How can a nanobody grip a protein surface where greasy side chains sit among charged ones? It has to cover the nonpolar groups, find partners for the polar ones and keep like charges apart. The target here is a C1q domain protein from the Bacillus cereus group, and the site spans strands and neighbouring loops.

Target sequence: MSYYYCKYCDDYKKKEHKCSKNHDKYCDKKNQINVKVDCCCGNKNDPSVRASGFNATSNEDQRISASTLVDVLYQMEQFDYDNEYNPATSTFTAKTAGLYIFNPSIVFNPDNEDVPLSIALALFINNELFTRGIDTEYHARSPQFIGFVVKDTVIVQLNAGDQVKVRVFSPQSGVIAESTSTSFSAGRFPSPA

Starting nanobody sequence: QVQLVESGGGSVQAGGSLRLSCAASGTTIRRYNMGWFRQAPGKEREGVAALLRLPNEAYYADSVKGRFTVSLDNAKNTVYLQMNSLKPEDTALYYCAAQKVTGDDNELTDDADYWGQGTQVTVSA

Every structure and outcome below is computed, with effects judged by comparing modelled interfaces rather than by measurement. Residues are numbered sequentially along each chain, not by an antibody scheme. Mutations are always in the binder, and each candidate is made from and compared with the working design, the best so far.

## Candidate 1

Q: Are R31F and N56G together predicted to be deleterious to binding?

A: Yes, severely, and neither is kept. Binder Arg31, in CDR1, lies against target Phe130 and hydrogen-bonds to its backbone, while Asn56, in CDR2, rests against target Arg132. Phenylalanine cannot donate that bond and glycine has no side chain, but the mutant cannot be placed reliably, so the cause is uncertain.

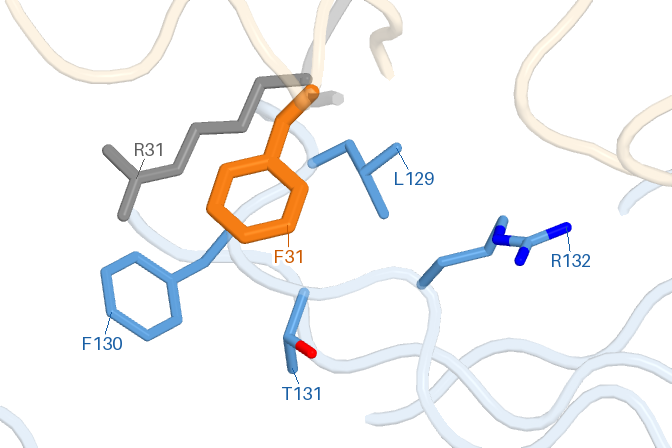
R31F near target Phe130 and Arg132, with the old side chain gray, the new one orange and target residues blue. The close-ups each come from a single predicted structure, whose polar contacts are dashed; some don't hold up in repeat predictions, and the text doesn't count them.

## Candidate 2

Q: R31Y with G103Y is predicted to impair recognition of the target. True?

A: True, and badly; both are dropped. Besides replacing Arg31, this puts a large ring at Gly103 in CDR3, whose backbone hydrogen-bonds to target Asn127. No trustworthy arrangement emerges to show which tyrosine causes trouble.

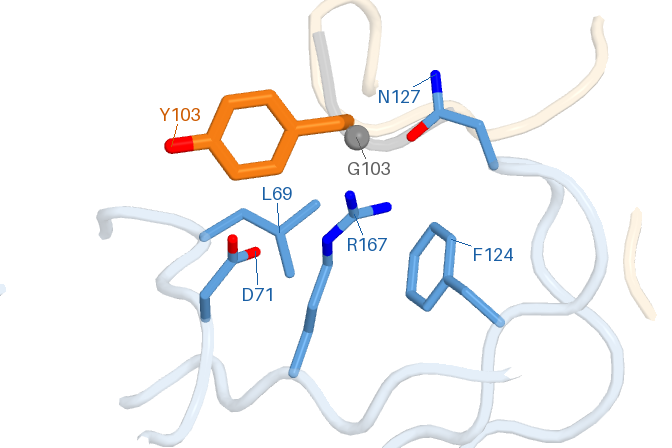
G103Y near target Leu69, Asp71, Asn127 and Arg167.

## Candidate 3

Q: Do R53Q and D104E bring about stronger predicted binding?

A: Yes, and both enter the working design. In CDR2, binder Arg53 holds its positive charge near target Arg132. Neutral Gln53 keeps the backbone hydrogen bond to that residue and adds contact with target Leu129. In CDR3, Asp104 only grazes target Asn127, whereas the longer Glu104 hydrogen-bonds to it. Either change may outweigh the losses nearby: binder Leu54 leaves target Ala122, and Gly103 gives up its bond to the Asn127 backbone.

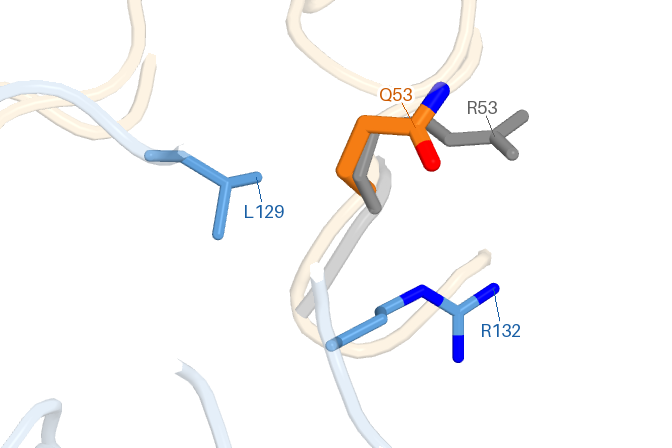
R53Q beside target Leu129 and Arg132.

## Candidate 4

Q: How is the R30N, G103K variant predicted to bind compared with the working design?

A: More tightly, so both mutations carry forward. Asn30, in CDR1, just brushes target Leu129 and removes another positive charge from near target Arg132. Lys103 retains glycine's backbone bond to target Asn127, lies along target Leu69 and Arg167, and forms a salt bridge with target Asp71, though it brings like charge near Arg167. Both the relieved repulsion and the new ion pair plausibly help.

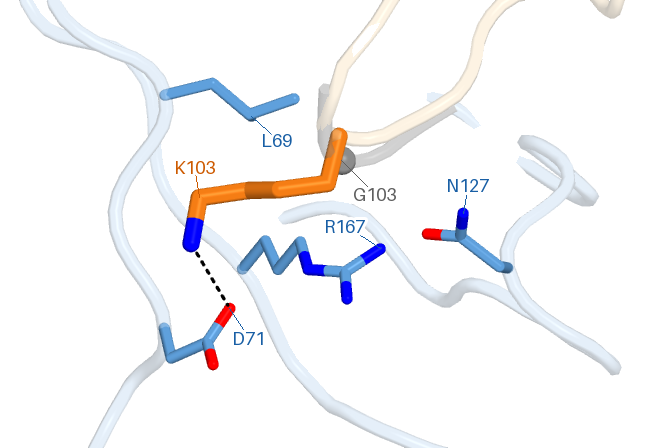
G103K among target Leu69, Asp71, Asn127 and Arg167.

## Candidate 5

Q: Is E104R expected to be deleterious to binding?

A: Yes, so Glu104 stays. Its hydrogen bond to target Asn127 disappears, and arginine finds no lasting partner. Binder Lys103 also loses its backbone bond to Asn127. Despite new CDR2 contacts with target Leu129 and Ile134, the charge reversal seems to loosen this part of CDR3.

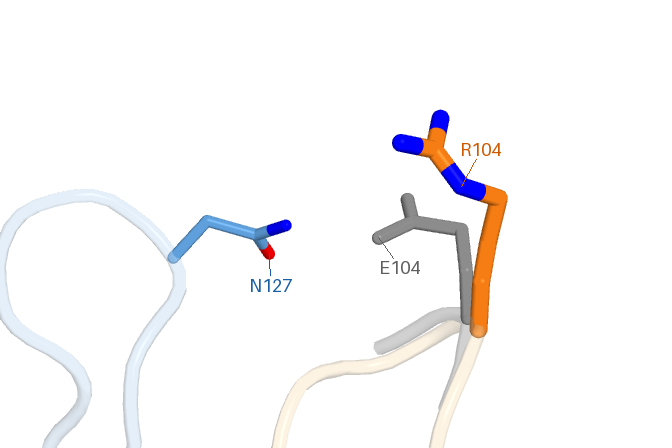
E104R beside target Asn127.

## Candidate 6

Q: R31W with N56Y would impair recognition in the model. True?

A: True, by a wide margin; neither is retained. Trp31 preserves arginine's contact with target Phe130 and the hydrogen bond to its backbone. Tyr56 still meets target Arg132 but lacks the bond to target Asp135 that Asn56 makes in the working design. These modest differences do not readily explain so large a drop.

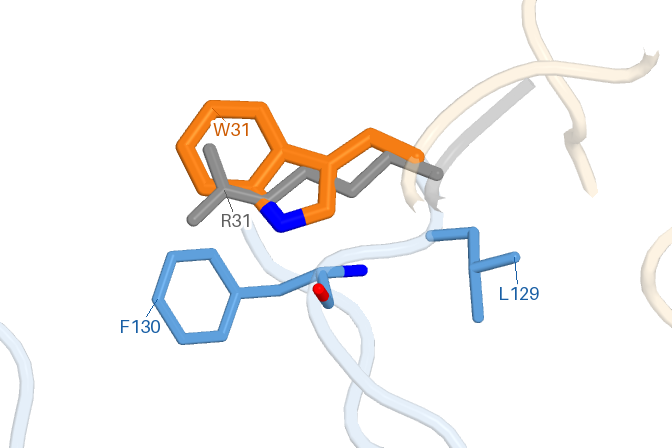
R31W beside target Leu129 and Phe130.

## Candidate 7

Q: Do Q53E and T102W strengthen predicted binding?

A: No, it weakens sharply, and both are discarded. Binder Gln53 touches target Leu129 and hydrogen-bonds to target Arg132, while Thr102, in CDR3, sits against target Asn127. Glutamate might attract Arg132, and tryptophan might crowd the Asn127 loop, but the modelled complex is too uncertain to test either idea.

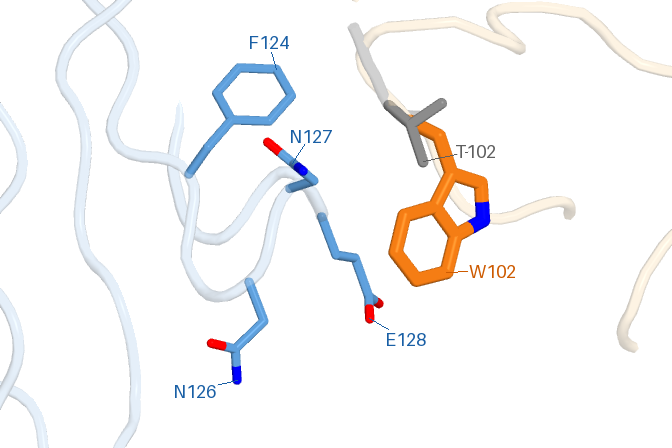
T102W near target Phe124, Asn127 and Glu128.

## Candidate 8

Q: How does predicted binding of the L54Y, N56Y variant compare with the working design?

A: It is about the same, so the working design stands. Binder Leu54 nestles among target Leu69, Phe124, Arg132 and Phe169. Tyr54 trades Phe124 for target Ala120 and Leu129 and hydrogen-bonds to the Arg132 backbone. Tyr56 again forfeits the bond to target Asp135, so gains and losses may cancel.

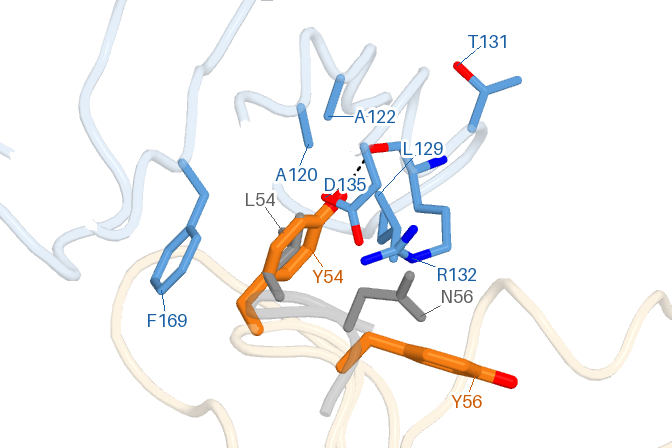
L54Y and N56Y near target Ala120, Leu129, Arg132, Asp135 and Phe169.

## Candidate 9

Q: Is R31L predicted to be deleterious to binding?

A: Yes, strongly, and Arg31 remains. Leucine still touches target Phe130 but cannot hydrogen-bond to its backbone, and binder Leu54 slips off target Leu69. This single mutation shows that position 31 matters on its own. Since tryptophan keeps the bond yet also fares poorly in candidate 6, arginine's charge or reach may count too.

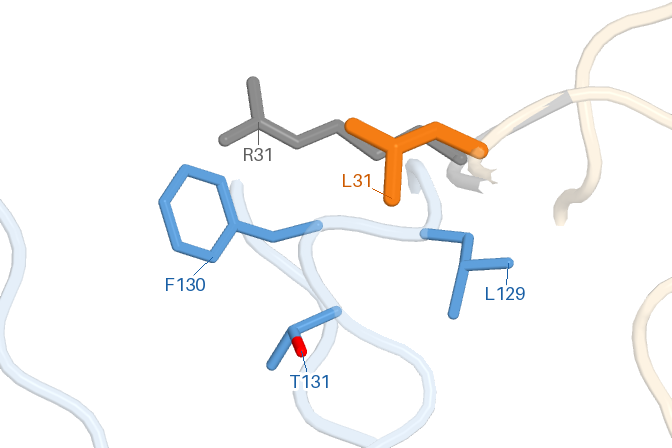
R31L beside target Leu129, Phe130 and Thr131.

## Candidate 10

Q: R31W with P55A is expected to impair recognition. True?

A: True, markedly; neither carries forward. Trp31 again keeps the contacts with target Phe130, and Ala55 touches target Phe169 as proline does, although binder Asn56 leaves target Arg132. Losing proline could make CDR2 floppier, but the loss of Arg31, shared with other poor candidates, is the likelier cause.

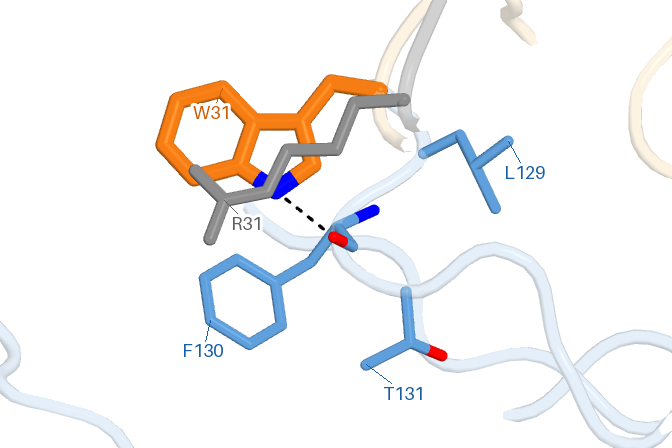
R31W near target Leu129, Phe130 and Thr131.

## Candidate 11

Q: Do K100S and T102S bring about stronger binding in the model?

A: No, binding weakens, and both are set aside. In CDR3, Ser100 still touches target Glu128 but cannot reproduce the salt bridge made by Lys100. Ser102, like threonine, contacts target Asn127. The missing ion pair is the obvious suspect, though the mutations are not tested separately.

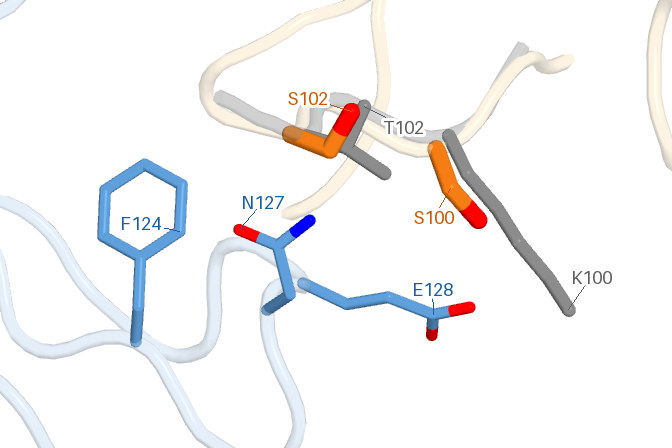
K100S and T102S near target Phe124, Asn127 and Glu128.

## Candidate 12

Q: How is the L54F variant predicted to bind compared with the working design?

A: More tightly, and Phe54 joins the working design. The ring keeps leucine's contacts with target Leu69, Phe124, Arg132 and Phe169 and extends to target Ala120, Ala122 and Leu129. Binder Val101 loses touch with Phe124, while Lys103 settles against target Asp71. Phenylalanine probably fills this largely nonpolar patch better, without tyrosine's hydroxyl to accommodate.

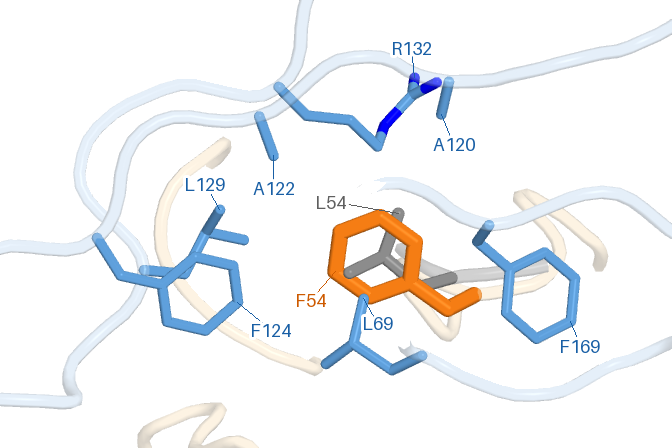
L54F among target Leu69, Ala120, Ala122, Phe124, Leu129, Arg132 and Phe169.

## Candidate 13

Q: Are R31L and P55V together deleterious to predicted binding?

A: Yes, heavily, so both are rejected. Leu31 spreads across target Leu129, Phe130 and Thr131 but lacks arginine's hydrogen bond. Val55 fails to hold proline's contact with target Phe169, and binder Asn56 leaves target Arg132. Because R31L is so costly alone, valine's share is unclear.

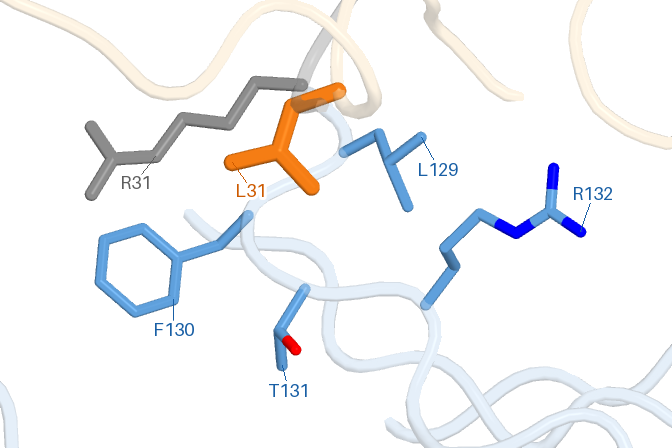
R31L near target Leu129, Phe130, Thr131 and Arg132.

## Candidate 14

Q: V101T is predicted to impair recognition. True?

A: True, and Val101 stays. Both side chains lie against target Leu129, and the backbone-to-backbone hydrogen bond with that residue persists, so the contacts reveal no cause. Threonine swaps a methyl for a hydroxyl, which may be costly to shield from water beside a leucine.

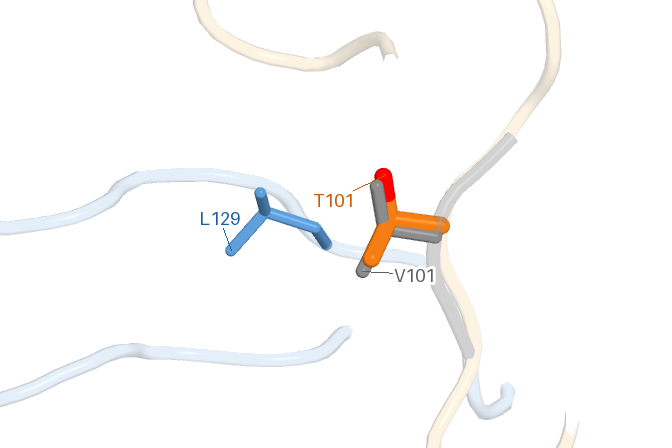
V101T beside target Leu129.

## Candidate 15

Q: Does Q53W bring about stronger predicted binding?

A: No, binding weakens, and Gln53 is kept. Like glutamine, Trp53 contacts target Leu129 and Arg132, but it also reaches target Leu69, Ala120, Ala122 and Phe169. Binder Phe54 shifts away from target Leu69, Phe124 and Leu129 toward Ser118, Ile119 and Asp135. The neighbouring rings appear to compete for the same patch.

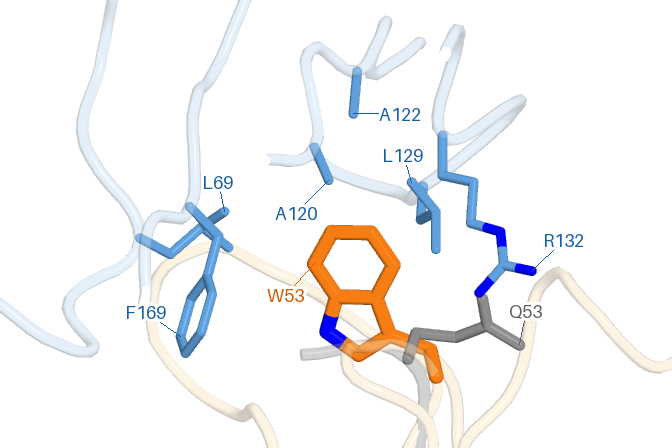
Q53W among target Leu69, Ala120, Ala122, Leu129, Arg132 and Phe169.

## Candidate 16

Q: How is the T102I, E104I variant expected to bind compared with the working design?

A: Far more weakly, and neither mutation is adopted. Ile102 only skims target Asn127 and its surroundings, where threonine sits snugly. Ile104 exchanges the hydrogen bond to Asn127 for contact with target Thr68, Leu69 and Phe169, while binder Phe54 loses target Ala120 and Phe124. The added nonpolar contact apparently cannot repay these losses.

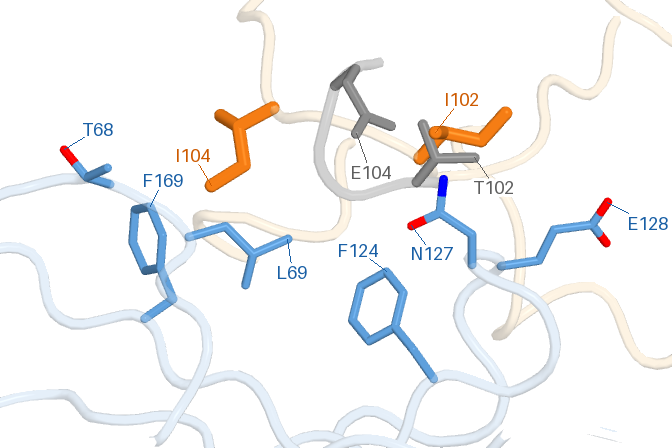
T102I and E104I near target Thr68, Leu69, Asn127 and Phe169.

## What the predictions favor

The best design overall is candidate 12, carrying R30N, R53Q, L54F, G103K and D104E. It is predicted to bind far better than the starting nanobody, with a confidently modelled interface.

Final sequence: QVQLVESGGGSVQAGGSLRLSCAASGTTINRYNMGWFRQAPGKEREGVAALLQFPNEAYYADSVKGRFTVSLDNAKNTVYLQMNSLKPEDTALYYCAAQKVTKEDNELTDDADYWGQGTQVTVSA

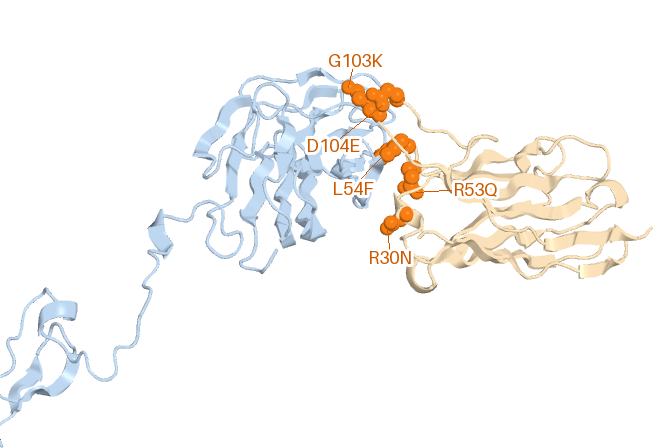
The final complex, with the target pale blue, the binder pale orange and side chains that differ from the start as orange spheres.

The predictions favor phenylalanine at binder position 54, covering the patch around target Leu69, Phe124, Leu129 and Phe169, with nonpolar Val101 against Leu129 and Pro55 against Phe169. Around this centre, they favor Arg31 bonding to the backbone of target Phe130, Lys100 pairing with target Glu128, and Lys103 pairing with target Asp71. Thr102 and Glu104 suit target Asn127, while neutral polar residues at 30, 53 and 56 suit the neighbourhood of target Arg132. Several of these preferences rest on paired mutations and are less certain.

The predictions disfavor replacing Arg31 with leucine or an aromatic residue, crowding Phe54 with tryptophan at 53, adding a hydroxyl at 101, and giving up the hydrogen bond at 104. They also suggest keeping positive charge away from target Arg132.